# Mutating a nanobody against a Pontibacter STAS/SEC14 domain-containing protein

A glutamine on a helix near the target's C-terminus lay within reach of all three binding loops of the starting nanobody, with acidic and hydrophobic side chains around it. The target was a STAS/SEC14 domain-containing protein from Pontibacter.

Target sequence: MHLTKVRDLLKVEEQLPAPEVEDFLKLYRCKSNDVLLADWSGILYADRARAGCTAILDTLRAHPFPKILNNNIKVTGHYPGAIEWVGKVWFPGMYALGTRHFAWVYSPAFYTQISTDEIVKLSSKVEIQTFYDIEDACQWLLATPSPGE

Starting nanobody (VHH): EVQLVESGGGLVQPGGSLRLSCAASGFTFEYWHMSWVRQAPGKGLEWIGRIKILGTTDYNPSLKSLVTISRDNSKNTLYLQMNSLRAEDTATYYCARVVPWGSKGYRGLRGLGYWGQGTTVTVSS

Backbone model:
Amino acid sequence: MHLTKVRDLLKVEEQLPAPEVEDFLKLYRCKSNDVLLADWSGILYADRARAGCTAILDTLRAHPFPKILNNNIKVTGHYPGAIEWVGKVWFPGMYALGTRHFAWVYSPAFYTQISTDEIVKLSSKVEIQTFYDIEDACQWLLATPSPGE
Amino acid sequence: EVQLVESGGGLVQPGGSLRLSCAASGFTFEYWHMSWVRQAPGKGLEWIGRIKILGTTDYNPSLKSLVTISRDNSKNTLYLQMNSLRAEDTATYYCARVVPWGSKGYRGLRGLGYWGQGTTVTVSS
């Protein structure tokens, strides 16, 4: 199971509290706050997408993370109602809070992949890369120098 | 500095097997996908395959039945096992580090940086 090995590779240190969204998003502190692992699951209706993204912003306000691994492998559903807000509001918000590199691992759901691509087109500042394979995403994040390195 | 040093080449009879090694230093080996490439005399470079950071492999379809790539992160070493060797497998074999670029293809020669000096394999009676 790649996810167990991925968590070992990232040296996951703790699951961060996000009680309002834990049914569809789990957040993990990795490599001494170098990497935030955002592990999404299920159908991400627009309200869930907004709530999860807000929880990530709250996490970044408490403790900046220069790198985010955004895992959508377990996401099964479409989220069209949040595309513009995620691209134009959420990403600049994360940049302001210290995030620089964002690895987005696609959902296997084709229409959800389209939504991801539209968000990436609308976004700015944070360097976003998309991946079909979580191993490729991990290489990109781990091999990329963090700020101050 | 990044260094990749291949070894294990030599003369082998047709039908034989050989394992090549690539010793890595100067970087965090376990964070990098790695690749093998070869160049037969008078020919261009031929991508053999790659191994990802958690061991998933991807091979040139024409070579898939002949080769196995493995890695030992505790020894910072990449391996290439070759079986049922033929004269056409005579080549210099190189290991290389895969450049970490987004979702675009990391297959083939385009995504490779930092190469070793190579080790020569000769398949001959």

Every structure and every effect on binding described here was computed, not measured. Residues are numbered sequentially along each chain, rather than by an antibody scheme.

In the starting model, that glutamine, Gln139, met the binder's His33 in CDR1, Ile53 in CDR2, and Val98 and Pro100 in CDR3. The target's Asp133, Glu135 and Asp136 formed an acidic patch, while its Leu9, Cys138, Trp140, Leu142 and Ala143 offered nonpolar surface. Each trial mutated the running best, initially the starting design.

## Trial 1: K52N

Introduced into the running best, K52N produced a large loss in predicted binding. Lys52 in CDR2 had formed salt bridges with the target's Asp133 and Asp136 and rested against Glu135. Asparagine is shorter and uncharged, so it probably could not replace that attraction. The variant could not be placed reliably on the target and was dropped.

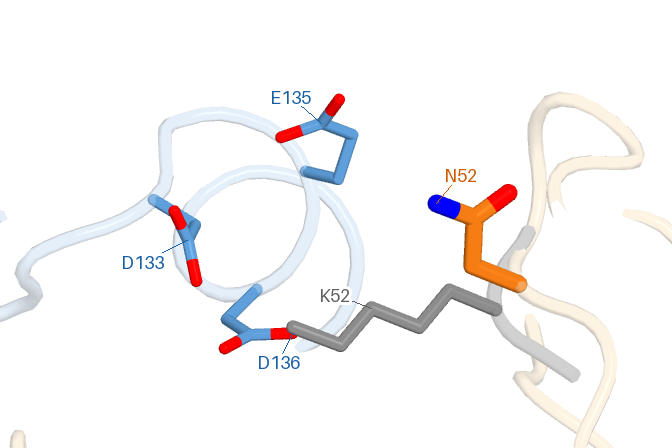
K52N beside target Asp133, Glu135 and Asp136, with the old side chain in gray, the new one in orange and target residues in blue. Throughout, dashed lines are the polar contacts of just the one model drawn; the text goes by what most predictions agree on, which may be fewer bonds.

## Trial 2: K52Y

For K52Y, the computed verdict was binding much weakened relative to the running best. Again no trustworthy binding arrangement emerged. Tyrosine has more reach than asparagine but also lacks a positive charge, suggesting that size alone did not satisfy the acidic patch. The binder kept Lys52.

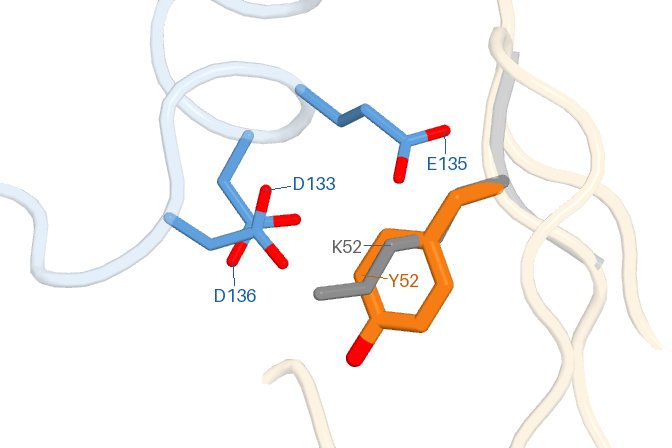
K52Y, with the variant laid onto the earlier design's pose, near target Asp133, Glu135 and Asp136.

## Trial 3: W32V

Modeling suggested that, upon W32V, the binder lost affinity. Trp32 in CDR1 had lain against the target's Ala143, whereas valine only grazed Gln139. A backbone hydrogen bond to that glutamine also shifted from the binder's Val98 to its His33. The broad indole ring may have covered surface that valine could not, and it was retained.

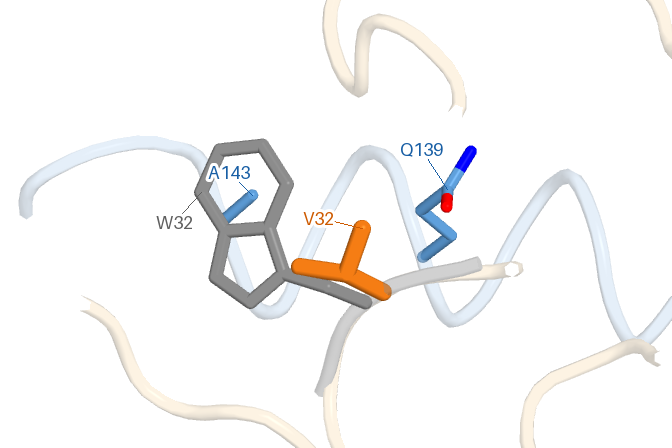
W32V with target Gln139 and Ala143.

## Trial 4: I53L

Grafting I53L onto the running best improved its predicted grip. Ile53 in CDR2 had nestled against the target's Leu9, Cys138 and Gln139, and leucine kept these contacts while also reaching Glu135. That addition did not persist in later models, so the benefit may instead have come from leucine's different branching fitting the same surface better. I53L was carried forward.

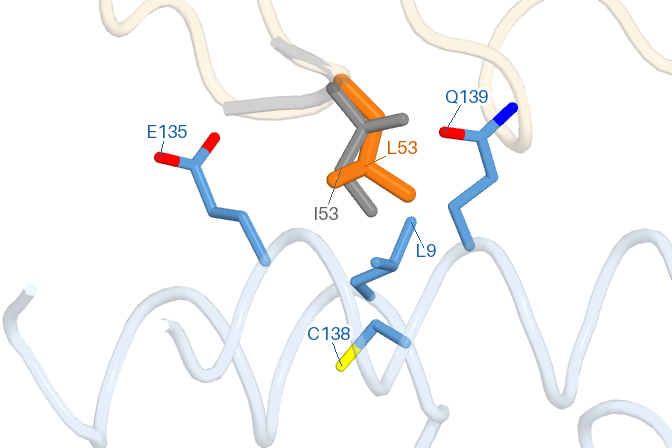
I53L among target Leu9, Glu135, Cys138 and Gln139.

## Trial 5: Y31L

Y31L amounted to a major downgrade in modeled binding. In the running best, Tyr31 of CDR1 leaned on the target's Leu142, but leucine only skimmed Leu9, Gln139 and Leu142. The salt bridge to target Asp136 also passed from the binder's Lys52 to its Arg50. Hydrophobicity alone apparently could not replace the aromatic ring, and tyrosine stayed.

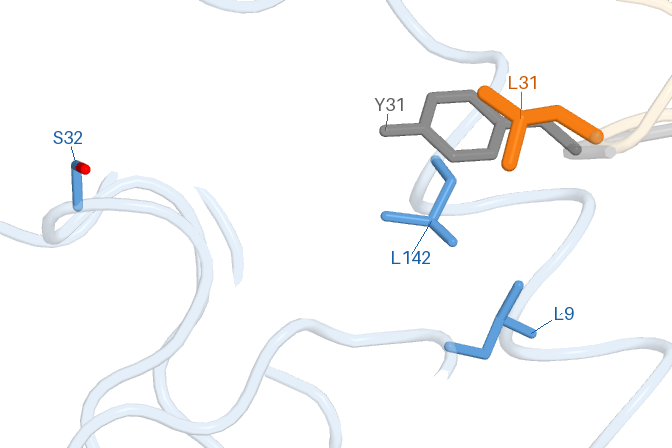
Y31L near target Leu9, Ser32 and Leu142.

## Trial 6: S103M

Placed in the running best, S103M produced essentially no net change in predicted binding. Ser103 in CDR3 had touched the target's Thr130, with a hydrogen bond joining their backbones, while methionine found no consistent partner. The contacts did not explain why this loss cost so little. The mutation was not adopted.

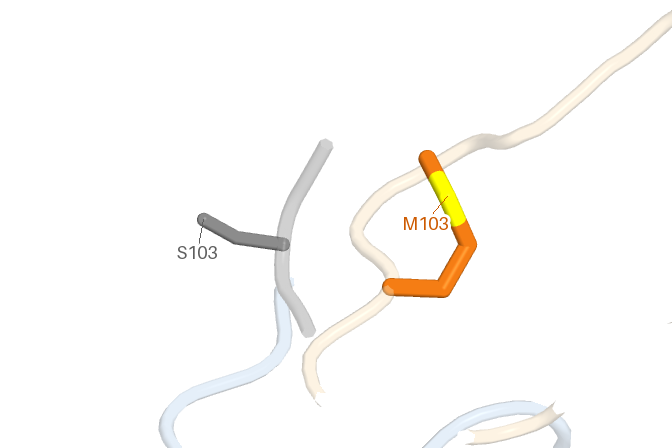
S103M, with the old binder laid onto the new pose and no target residue close enough to draw.

## Trial 7: H33R

The prediction for H33R was greatly weakened binding relative to the running best. His33 in CDR1 had fitted against the target's Glu135 and Gln139 and hydrogen-bonded to Asp136 and Gln139. With arginine, the binder's placement became uncertain. A positive charge might seem suited to these acids, but the long side chain probably did not fit where the compact ring had. Histidine remained.

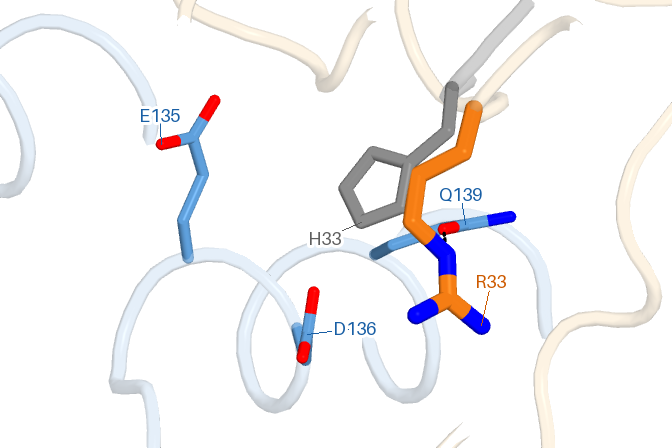
H33R with target Glu135, Asp136 and Gln139.

## Trial 8: P100Q

Modeling indicated that P100Q cost the binder affinity. Pro100 in CDR3 had sat against the target's Gln139 and Trp140, and glutamine made only glancing contact with Gln139. The binder's Trp101 now met target Trp140, without making up the difference. Proline's ring likely supplied both a packing surface and a restraint on the loop, and it was kept.

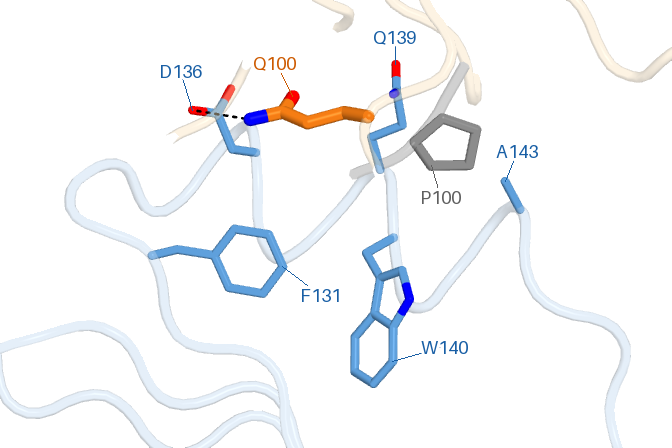
P100Q near target Phe131, Asp136, Gln139, Trp140 and Ala143.

## Trial 9: W101Q

Grafting W101Q onto the running best tightened its modeled grip. Trp101 in CDR3 had only brushed the target's Phe131, and glutamine was similarly peripheral, near Phe131 and Trp140. Elsewhere, the binder's Ser103 gained a hydrogen bond to the backbone of target Thr130, while its His33 lost one to target Gln139. Removing a bulky, little-used ring may have let the loop settle better. W101Q joined I53L in the running best.

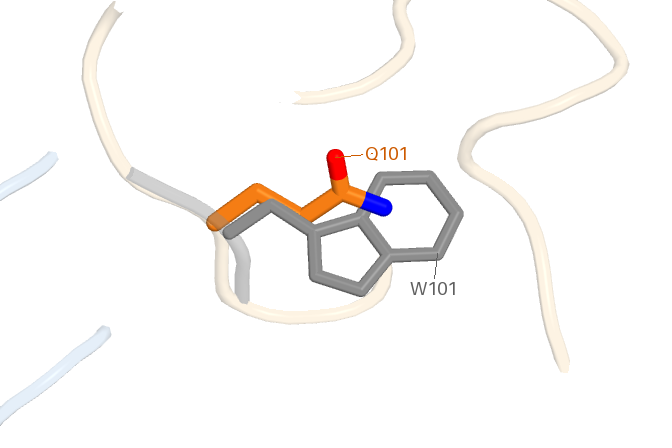
W101Q, with no target residue close enough to draw.

## Trial 10: P100H

P100H counted as a downgrade to predicted binding. Histidine kept proline's contact with target Gln139 but exchanged Trp140 for Ala143. Further along CDR3, Ser103 lost its hold on target Tyr132 and its newly gained bond to the Thr130 backbone, suggesting a disturbed loop. Gains elsewhere, including a salt bridge from binder Glu30 to target Lys11, did not compensate, and the mutation was discarded.

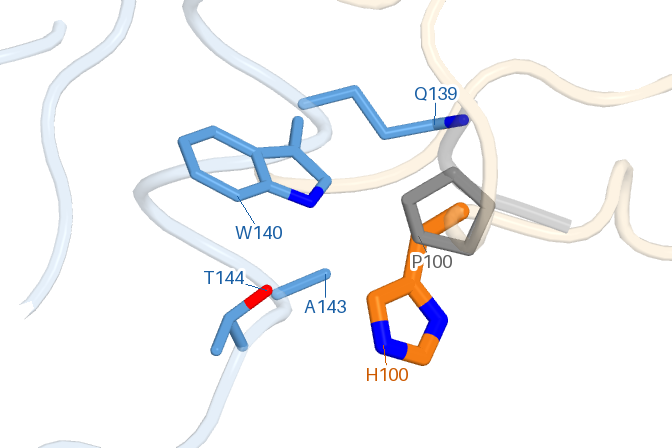
P100H with target Gln139, Trp140, Ala143 and Thr144.

## Trial 11: Y31E

Introduced into the running best, Y31E produced a steep loss in computed binding. The binder's Tyr31 had contacted the target's Leu9 and Leu142 and hydrogen-bonded to its Lys31. Glutamate formed a salt bridge with that lysine and still met Leu142, but lost Leu9. Another salt bridge appeared between binder Lys104 and target Asp117. These charge pairs were apparently worth less than the ring, perhaps because a carboxylate is costly to place beside leucines. Tyrosine was retained.

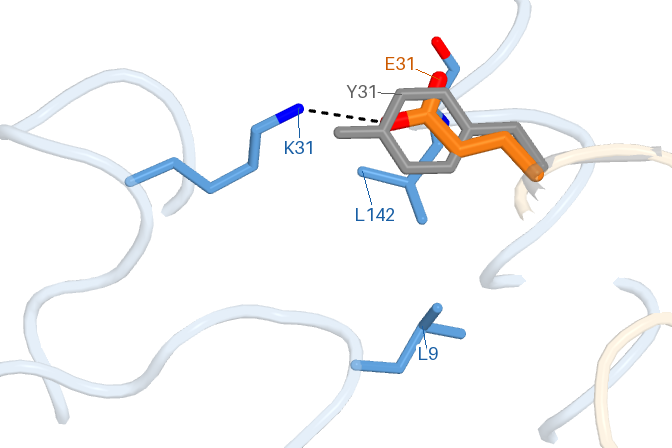
Y31E beside target Leu9, Lys31 and Leu142.

## Trial 12: K52N

Tried again, now alongside I53L and W101Q, K52N was predicted to bind far more weakly than the running best. Asparagine still touched target Glu135, but the salt bridges to Asp133 and Asp136 were gone. The binder's Leu54 and Thr56 also lost their hydrogen bonds to that glutamate, suggesting that lysine helped seat the surrounding CDR2 loop. It stayed in place.

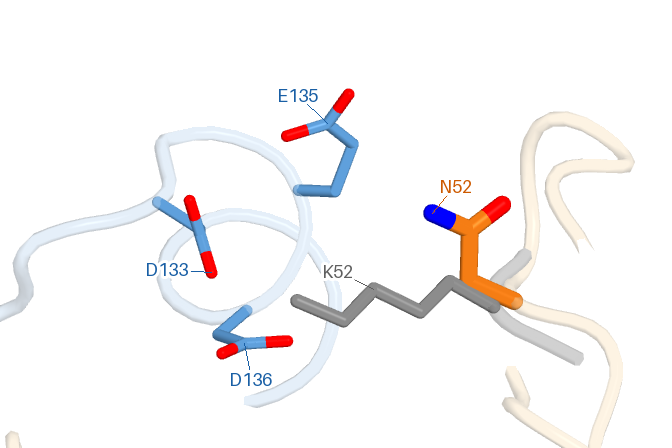
K52N with target Asp133, Glu135 and Asp136.

## Trial 13: V98S

Modeling suggested that, upon V98S, the binder lost affinity. Val98 in CDR3 had hydrogen-bonded through its backbone to target Gln139. Serine scarcely reached that glutamine, which bonded to the backbone of binder His33 instead. A side chain can matter even when the backbone makes the contact, possibly by supporting the loop's shape. Valine was kept.

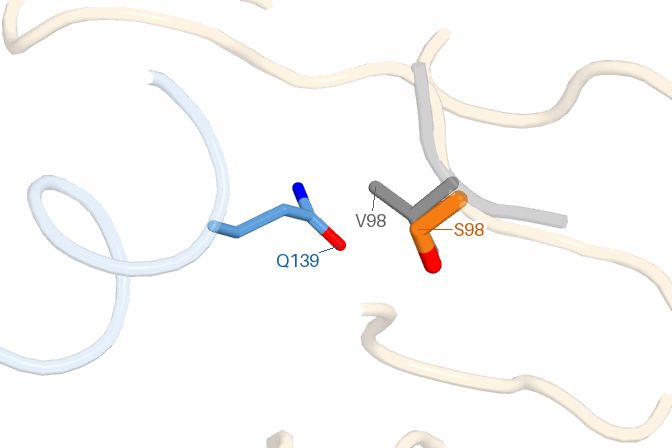
V98S beside target Gln139.

## Trial 14: P100G

P100G represented a severe downgrade to expected binding. Proline's packing against the target's Gln139 and Trp140 dwindled to a faint touch on Gln139, and binder Ser103 lost a hydrogen bond to the backbone of target Thr130. Glycine removes both the ring's surface and its rigidity, which may be why it fared worse than glutamine or histidine. It was not carried forward.

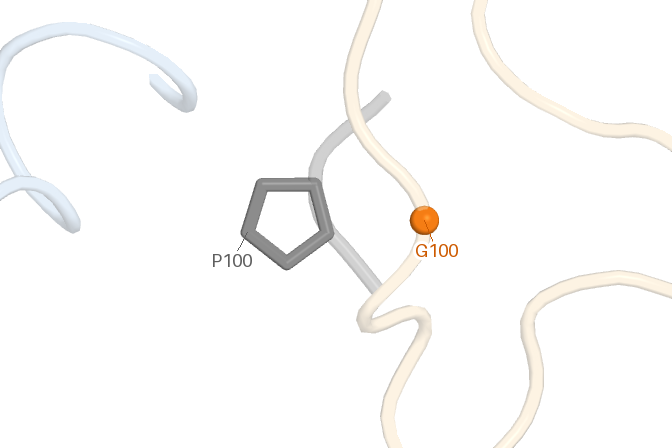
P100G, with the old binder laid onto the new pose and no target residue near enough to show.

## Trial 15: L54A

Made in the running best, L54A produced little net change in predicted binding. Leu54 in CDR2 had covered the target's Lys5, Val6, Leu9 and Glu135. Alanine kept only the packing and backbone hydrogen bond with Glu135, while binder Glu30 picked up contact with target Leu9. The extra leucine contacts seemed dispensable, but alanine offered no gain and was not adopted.

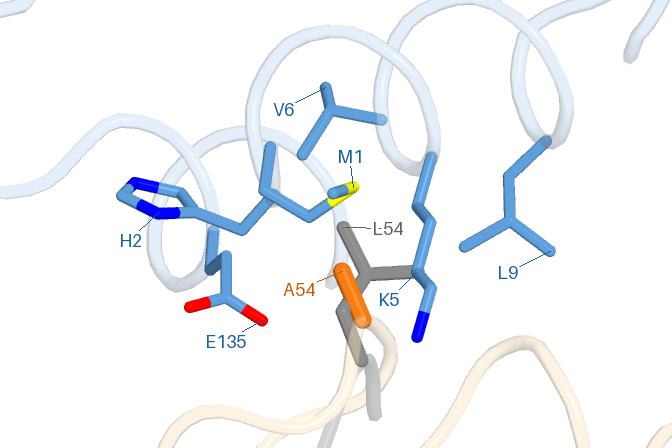
L54A near target Met1, His2, Lys5, Val6, Leu9 and Glu135.

## Trial 16: H33L

For H33L, the computed verdict was weaker binding than the running best. Leucine preserved histidine's packing against target Gln139 but lost the contact with Glu135 and the hydrogen bond to Asp136. That aspartate also switched its salt bridge from the binder's Lys52 to its Arg50. A nonpolar side chain probably served this acidic edge poorly, and histidine stayed.

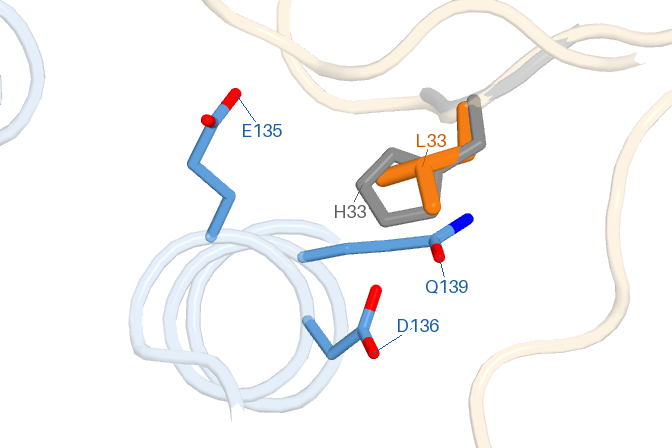
H33L with target Glu135, Asp136 and Gln139.

## Trial 17: V98T

Grafting V98T onto the running best loosened its predicted grip. Threonine resembles valine in shape and preserved the backbone hydrogen bond to target Gln139, so the contacts did not explain the loss. Together with the serine result, it hinted that this CDR3 position preferred a nonpolar side chain. Valine remained.

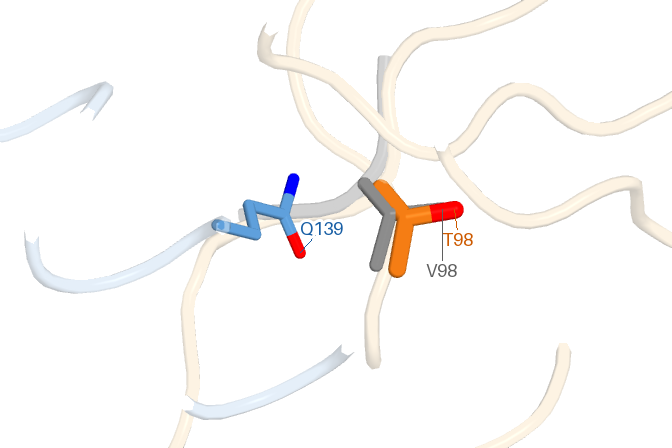
V98T beside target Gln139.

## Trial 18: L53F

Modeling suggested that, upon L53F, the binder lost a great deal of affinity. Phenylalanine kept leucine's contacts with target Leu9, Cys138 and Gln139 and added Glu135. However, the binder's His33 and Thr56 lost contacts with that glutamate, and its Leu54 left target Val6. The larger ring probably crowded its neighbors, and new bonds from binder Lys104 to target Tyr106 and Asp117 did not offset the loss. Leucine was retained.

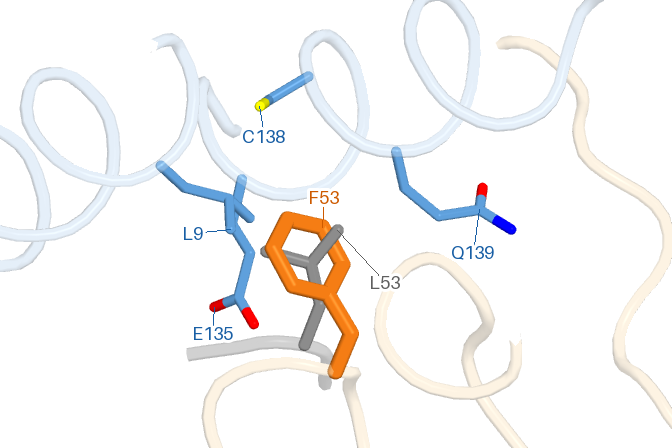
L53F among target Leu9, Glu135, Cys138 and Gln139.

## The design with I53L and W101Q

The best design overall carried I53L and W101Q. It was predicted to bind far better than the start, with a confidently modeled interface.

Final sequence: EVQLVESGGGLVQPGGSLRLSCAASGFTFEYWHMSWVRQAPGKGLEWIGRIKLLGTTDYNPSLKSLVTISRDNSKNTLYLQMNSLRAEDTATYYCARVVPQGSKGYRGLRGLGYWGQGTTVTVSS

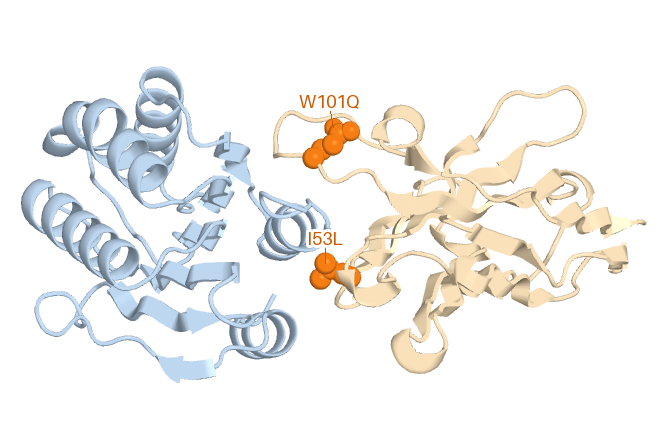
The whole final complex, with the target in pale blue, the binder in pale orange and the side chains changed by I53L and W101Q as orange spheres.

## What this target wants from a binder

At the target's acidic patch, the predictions favored a positive lysine at binder position 52 and a compact, hydrogen-bonding histidine at 33. Against the target's Leu9 and Cys138, they favored leucine at binder position 53 over isoleucine and especially phenylalanine. The binder's aromatic Tyr31 and Trp32 suited the nonpolar surface around target Leu142 and Ala143.

In CDR3, the models preferred nonpolar Val98 and rigid Pro100 beside target Gln139, with glutamine rather than tryptophan at 101. The binder's Leu54 and Ser103 each tolerated the one replacement tried. The predictions argued against removing the charge at 52, lengthening or making nonpolar the side chain at 33, overfilling 53, adding a hydroxyl at 98, or giving up the rings at 31, 32 and 100, even when new contacts appeared elsewhere.